User: How does this antibody Fv sit on its target, a helix-turn-helix transcriptional regulator from Paenibacillaceae?

Target: MEKVNIETNFERLAEKHRLTQREKEILSYWMRDYDYKHIGILLGISHHTVKVHISRINLKLQVNSKASLILKLISA

Starting design: VH: QVQLVQSGAEVKKPGSSVKVSCKASGGTFRDYDISWVRQAPGQGLEWMGGIITAIDKANYAQKFQGRVTITADESTSTAYMELSSLRSEDTAVYYCARADEDTLTLEFWGQGTLVTVSS VL: DIQMTQSPSSLSASVGDRVTITCRASQSVEELLNWYQQKPGKAPKLLIYAANMLQSGVPSRFSGSGSGTDFTLTISSLQPEDFATYYCQQFSLSSYTFGQGTKVEIK

Predicted starting complex, target first:
């Protein structure tokens, strides 16, 4: 139940808040607790660029921490 | 592919305002970050500001804060830059540019709009 | 705002020369530093991103290095089409800042 809610909420919030395909990919790894370097390797971009993407995701989702982000995905 | 087409050249008097448009095609406009960069004759590139169109949030270089307004109209896929209180040193080519979705570099540039400020 | 300072402001060089251009940021920009080439009457063209990553379609004679505050663009063997002005540029969530440019001219 909680696992299904998180996945459903993820897609709904991604569409509502206009996440790009790249932002959705980064968010999915970020929520699984991959760090910047691993995400960068997996996506073929600099981990410094990943950090900027995560900041953009936080802006779009109107959160300012990973904890707030998790709470938003759970509480839909 | 991604294409940015800007409005035509303008001649303006000191003290007036100019509004330059930048129409985007190719891809989804709501996913575009649009930056505005100007270049005076014989001078370097100068970032003026930009907008995250998905959330309608603009940011400005300190030099232009208070004189520049950057907006976007999703229904027409068009971004705008308005510069007020024009002076002769504002004579420049004004470019819009879109950040690449992956690297966030300014990869896609409009053709530029010459704005001449003269009495 | 972060200030970006390029050196030199201009240089004269011959075809075949090794050219080095430097860029210094007023504070660390990590590796979020790009290099652009601009020819007269044209929009800038991306050469290098993330300090050292060569953009697709850019000749391998171009290379970038550095991190933090000090960065270098190198052209290993200058070609006739490389006479242009080069700009470094940092970016962040909220801003992009260009260096003042380096004009590379025929000696």
């Amino acid at each position: 139940m909680e696992k299904v809610n998180i996945e459903t909420n993820f897609e709904r919030l991604a569409e509502k808040h206009r996440l790009t395909q790249r932002e959705k990919e980064i968010l999915s790894y970020w929520m699984r607790d991959y760090d910047y370097k691993h995400i960068g390797i997996l996506l073929g971009i600099s981990h410094h660029t990943v950090k900027v993407h995560i900041s953009r995701i936080n802006l779009k989702l109107q959160v300012n921490s990973k904890a707030s982000l998790i709470l938003k995905l759970i509480s839909a | 592919q991604v294409q940015l087409v800007q409005s035509g050249a303008e001649v303006k008097k000191p003290g007036s305002s100019v509004k330059v448009s930048c129409k985007a095609s190719g891809g989804t406009f709501r996913d575009y970050d649009i930056s505005w960069v100007r270049q005076a004759p014989g001078q370097g590139l100068e970032w003026m500001g930009g907008i995250i169109t998905a959330i309608d949030k603009a940011n400005y270089a300190q030099k232009f804060q208070g004189r520049v307004t950057i907006t976007a109209d999703e229904s027409t896929s068009t971004a705008y830059m308005e510069l007020s209180s024009l002076r002769s040193e504002d004579t420049a080519v004004y470019y819009c540019a879109r950040a690449d979705e992956d690297t966030l570099t300014l990869e896609f540039w409009g053709q530029g709009t010459l704005v001449t400020v003269s009495s | 705002d972060i200030q970006m300072t390029q050196s030199p402001s201009s240089l004269s060089a011959s075809v075949g020369d090794r050219v080095t251009i430097t860029c210094r940021a007023s504070q660390s920009v990590e590796e979020l530093l790009n290099w652009y080439q601009q020819k007269p009457g044209k929009a800038p063209k991306l050469l290098i991103y993330a300090a050292n990553m060569l953009q697709s379609g850019v000749p391998s004679r171009f290379s970038g290095s550095g991190s933090g505050t000090d960065f270098t663009l190198t052209i290993s063997s200058l070609q006739p089409e490389d006479f242009a002005t080069y700009y470094c540029q940092q970016f962040s969530l909220s801003s992009y800042t260009f260096g003042q440019g380096t004009k590379v001219e025929i000696k």

Expert: The structures and binding effects here, however plausible, are computed rather than measured. H: and L: mark the heavy and light chains, each numbered sequentially; target residues have no prefix.

H:L104, L:F91 and L:L93 cover the helix running from V52 to L59. Around them, H:D33, H:E74, H:D102 and L:E30 form salt bridges with R56, R18, R22 and K51, respectively.

User: Classify the predicted effect of H:L104V with L:E31M on binding.

Expert: Decreased, so the starting design remains the current lead. H:L104 in CDR-H3 rests against V52, H53 and R56, and L:E31 in CDR-L1 against H48. Valine may be too short, but this mutant cannot be placed reliably, so the cause is uncertain.

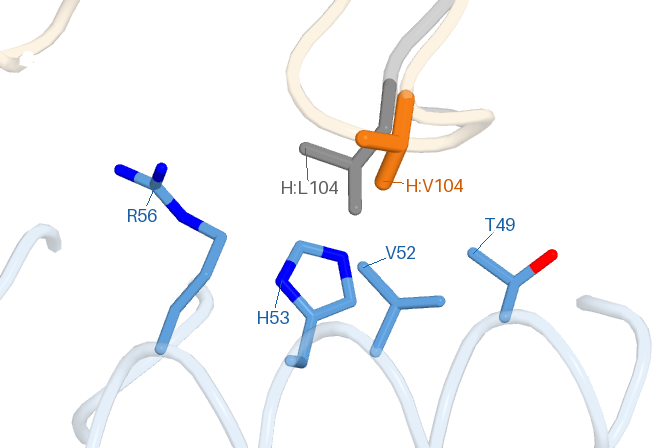
H:L104V near T49, V52, H53 and R56, with the old side chain gray, the new one orange and target residues blue. Each close-up shows one of several predicted models, with close polar atoms joined by dashes; a bond that most other predictions lack is treated as absent in the text.

User: Does H:D102Y with L:F91L give better predicted affinity than the current lead has?

Expert: No, poorer affinity. Tyrosine cannot keep the H:D102 salt bridge to R22, and leucine replaces the ring lying against V52. Either could matter, and there is no dependable model of the new contacts.

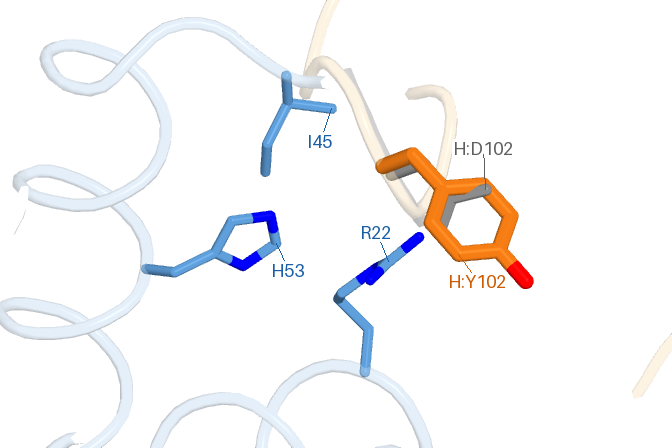
H:D102Y beside target R22, I45 and H53.

User: Which direction does modelled affinity move with L:E31D?

Expert: Upward, making this the current lead. Aspartate keeps the H48 contact and adds a hydrogen bond to S46, so the shorter acid seems better placed. Elsewhere, L:L32 gains V52, while H:E101 loses its bond to the Q21 backbone.

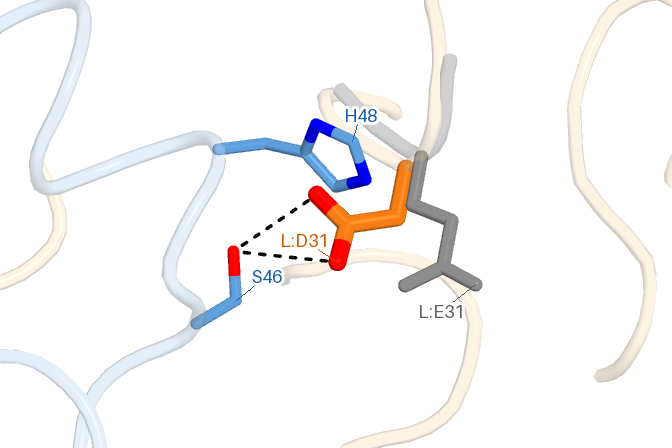
L:E31D beside target S46 and H48.

User: Which way does predicted binding move with H:L104P and L:L32I?

Expert: Sharply downward. H:L104 touches V52, H53 and R56, and L:L32 touches H48 and V52. No trustworthy structure emerges for the mutant, though rigid proline and beta-branched isoleucine could both disturb this packing.

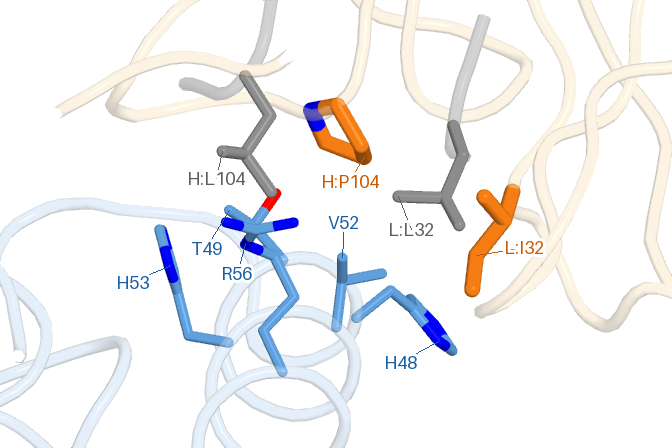
H:L104P and L:L32I around target H48, V52, H53 and R56.

User: Is computed binding increased, decreased or unchanged by H:R30Y?

Expert: Essentially unchanged, so the change is not kept. In CDR-H1, tyrosine still leans on R18. It gives up a salt bridge with E15 but removes a positive charge beside R18, and these effects may cancel.

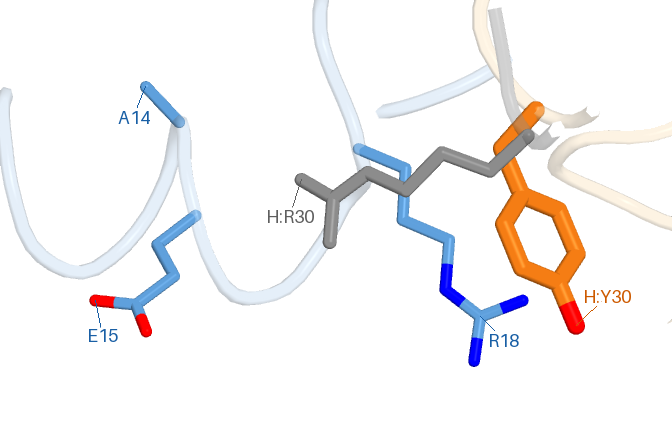
H:R30Y near target A14, E15 and R18.

User: Is better affinity expected from H:I52M with H:E101Q?

Expert: Yes, and both join the current lead. In CDR-H2, isoleucine only grazes R56, L59 and K60, whereas the longer, flexible methionine settles against all three. Heavy position 101 shifts its contact from R22 to T20. Fuller packing is a plausible cause, but neither change is tested alone.

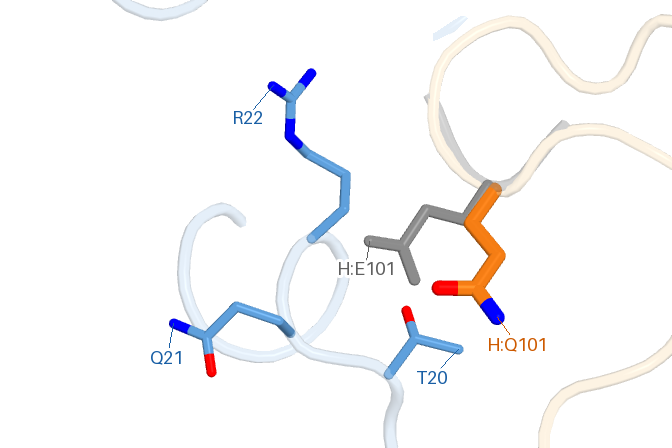
H:E101Q beside target T20, Q21 and R22.

User: Where does predicted affinity go with H:I55V?

Expert: Nowhere much, and isoleucine stays. The smaller valine in CDR-H2 holds K60 but lets go of L59, while H:M52 loses K60. Those contacts appear to contribute little.

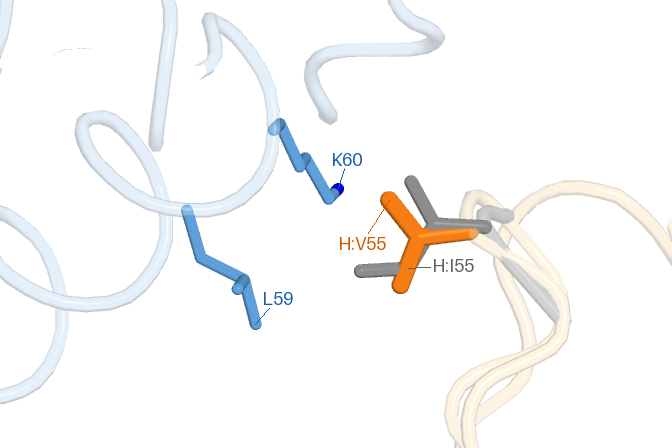
H:I55V beside target L59 and K60.

User: Which direction does modelled binding move with L:E30I?

Expert: Downward. Isoleucine still touches H48, but cannot make glutamate's hydrogen bond to it or the salt bridge with K51. This CDR-L1 position seems to need polar pairing as well as packing.

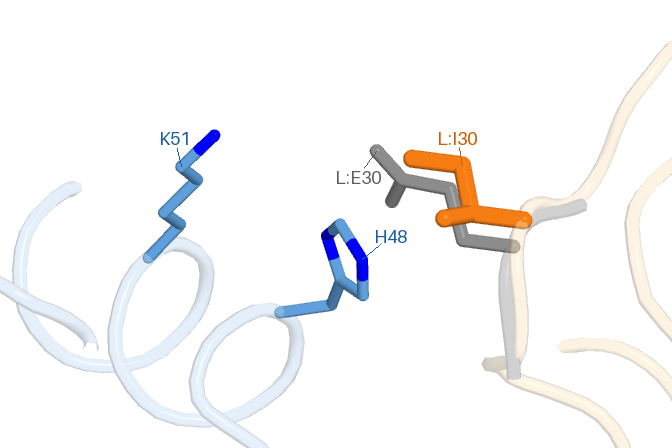
L:E30I beside target H48 and K51.

User: Classify the predicted effect of H:R30Y together with H:D31H.

Expert: Increased binding, and both enter the current lead. Aspartate touches only T20, while histidine lies along R18, L19 and T20 and hydrogen-bonds to the L19 backbone. Tyrosine again keeps R18 and drops E15. Since H:R30Y alone is neutral in an earlier design, histidine probably drives the gain, though the two may cooperate.

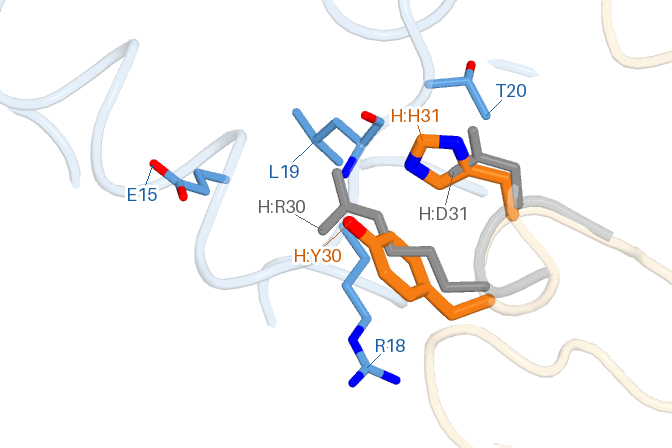
H:D31H and H:R30Y near target E15, R18, L19 and T20.

User: Does H:I34V with L:M53R beat the current lead in computed affinity?

Expert: No, it is about equal, and neither is kept. Heavy position 34 has no lasting target contact either way. In CDR-L2, arginine reaches I45, S46 and the G44 backbone, where methionine makes no stable contact. H:H31 loses R18 and L:L93 loses L59, possibly offsetting that.

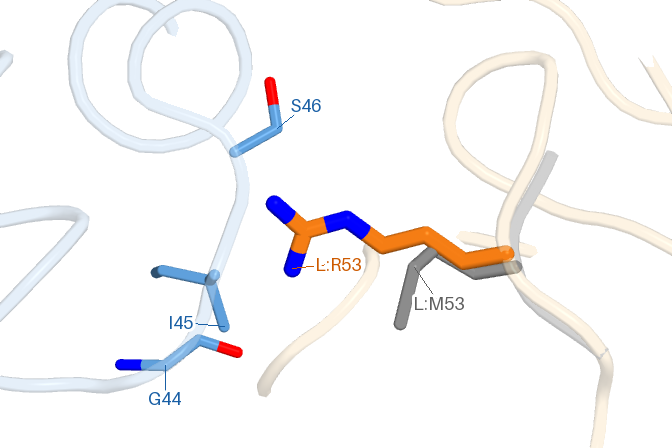
L:M53R beside target G44, I45 and S46.

User: Which way does expected affinity move when L:M53R comes with H:T28I?

Expert: It stays about level, and the current lead stands. Neither threonine nor isoleucine at heavy position 28 engages the target steadily. Arginine makes the same new loop contacts, and H:H31 again slips from R18.

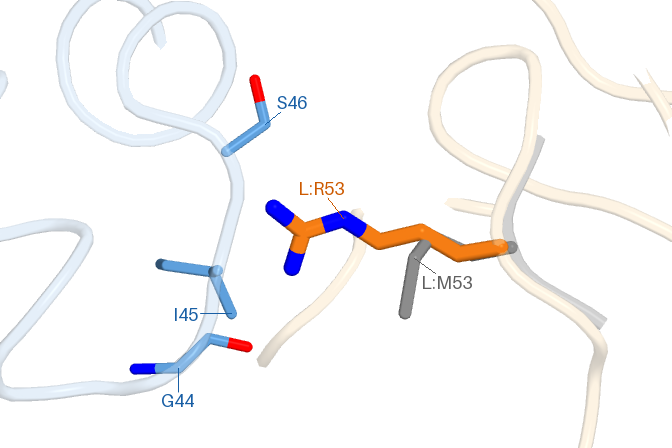
L:M53R with target loop residues I45 and S46, and G44.

User: Where does predicted binding move with H:Q101Y and H:E107Q?

Expert: It stays roughly flat, so neither is adopted. Tyrosine keeps glutamine's T20 contact and adds R22, while heavy position 107 remains off the interface. H:H31 loses R18 and H:M52 loses K60, so the larger ring may merely redistribute the packing.

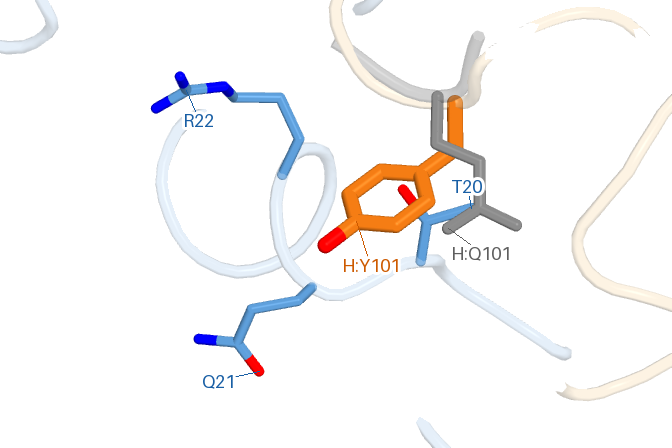
H:Q101Y beside target T20, Q21 and R22.

User: How would you classify modelled binding with L:E30Y and L:L32F?

Expert: Decreased. Phenylalanine extends leucine's H48 contact to T49 and V52, but tyrosine only rests on H48, without glutamate's hydrogen bond or K51 salt bridge. L:D31 also loses H48. As with L:E30I, the missing acid is a likely cause, although phenylalanine's share is unknown.

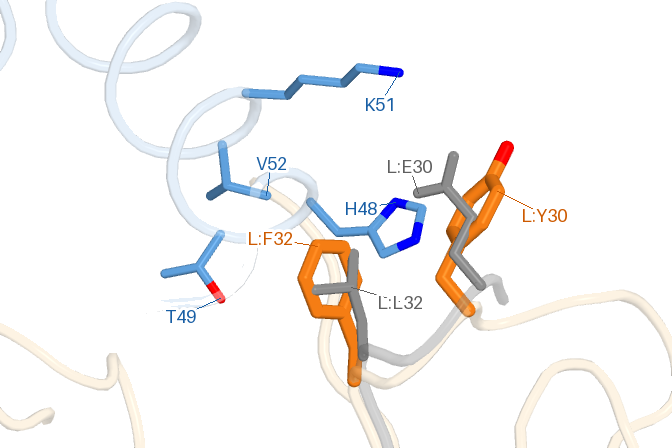
L:L32F and L:E30Y around target H48, T49, K51 and V52.

User: Does H:D33N with L:D31E improve predicted affinity?

Expert: No, it is far poorer. In CDR-H1, neutral asparagine only brushes R56, where aspartate forms a salt bridge. L:D31E undoes the earlier favorable change, keeping H48 but losing the S46 hydrogen bond. Both losses probably count.

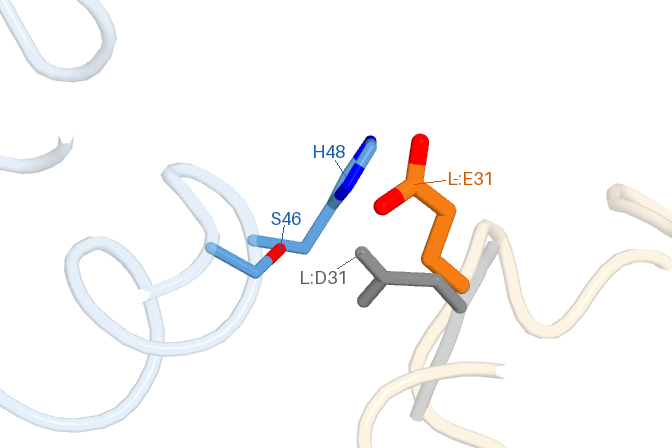
L:D31E beside target S46 and H48.

User: Which direction does computed affinity take with H:D102N and L:D31W?

Expert: Downward. Asparagine retains the backbone hydrogen bond to H53, but the R22 salt bridge becomes a hydrogen bond. Bulky tryptophan touches H48 without bonding to S46, and neighboring L:E30 loses its hold on H48. Lost charge and crowding are both possible causes.

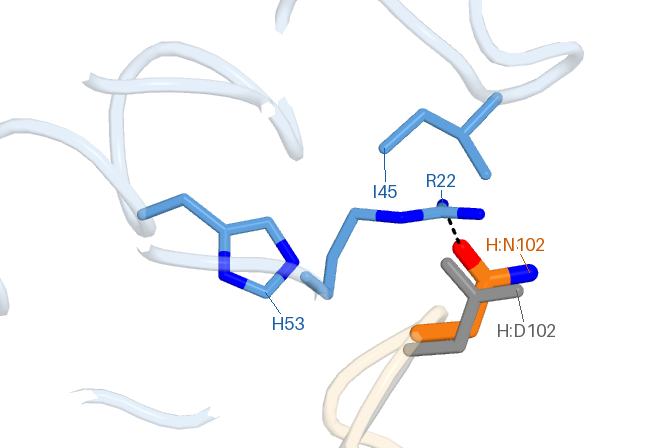
H:D102N beside target R22, I45 and H53.

User: Which way does predicted binding move with L:M53R alone?

Expert: Hardly at all, so methionine stays. Arginine again adds a hydrogen bond to the G44 backbone and contacts with I45 and S46, while L:L93 loses L59. The added contacts bring no evident benefit, perhaps because stripping water from arginine has a cost.

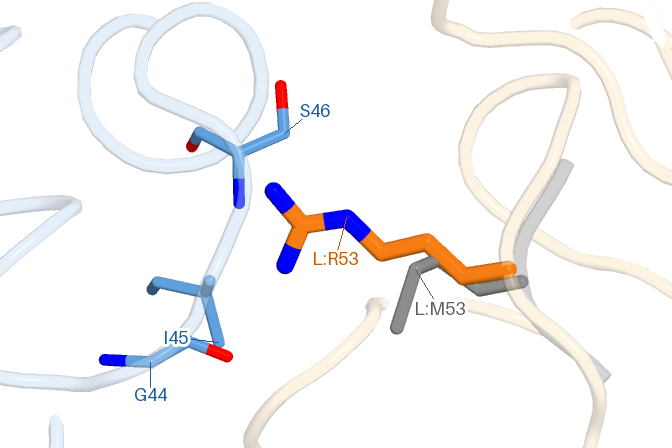
L:M53R near target G44, I45 and S46.

User: Classify the expected effect of H:Y30E with H:M52D on binding.

Expert: Greatly decreased. Glutamate abandons tyrosine's R18 contact and only skims T20. Aspartate scarcely reaches K60, whereas methionine lies against R56 and K60. H:H31 also loses R18 and its L19 hydrogen bond. These basic target residues have long nonpolar stems, which the two acids may cover poorly despite their complementary charge.

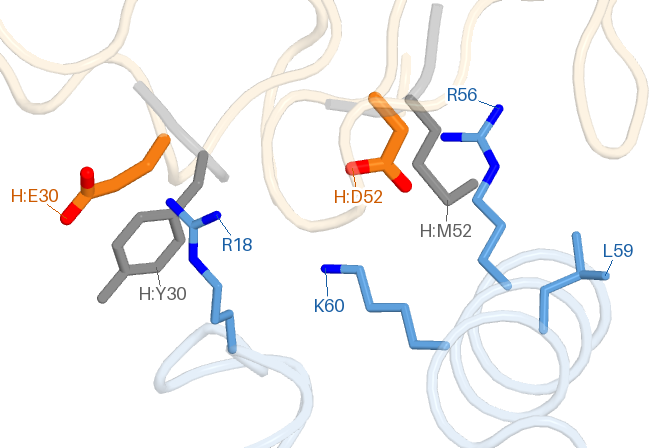
H:M52D and H:Y30E near target R18, R56, L59 and K60.

User: Which design comes out best overall?

Expert: The current lead, carrying H:R30Y, H:D31H, H:I52M, H:E101Q and L:E31D. It is predicted to bind far better than the start, with a confidently modelled interface.

Final design: VH: QVQLVQSGAEVKKPGSSVKVSCKASGGTFYHYDISWVRQAPGQGLEWMGGIMTAIDKANYAQKFQGRVTITADESTSTAYMELSSLRSEDTAVYYCARADQDTLTLEFWGQGTLVTVSS VL: DIQMTQSPSSLSASVGDRVTITCRASQSVEDLLNWYQQKPGKAPKLLIYAANMLQSGVPSRFSGSGSGTDFTLTISSLQPEDFATYYCQQFSLSSYTFGQGTKVEIK

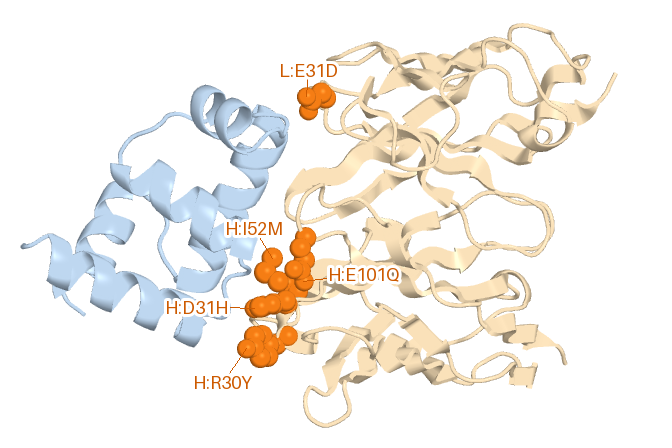
The final complex, with the target pale blue, the binder pale orange and side chains that differ from the start as orange spheres.

User: What does this target want from a binder?

Expert: The predictions favor precisely placed acids: L:E30 facing H48 and K51, and the short L:D31 facing S46. H:D33 at R56 and H:D102 at R22 also look worth keeping, though that evidence comes from paired changes.

With the same caveat, they favor H:L104 and the long, uncharged H:M52 against the helix from V52 to K60, supported by L:L32 and L:F91, and a ring that can hydrogen-bond, H:H31, along R18 to T20.

They argue against removing those acids, replacing H:L104 with valine or proline, or putting acids at both heavy positions 30 and 52 simply because the target is basic there. Extra contacts alone, like those from L:M53R, bring no predicted gain.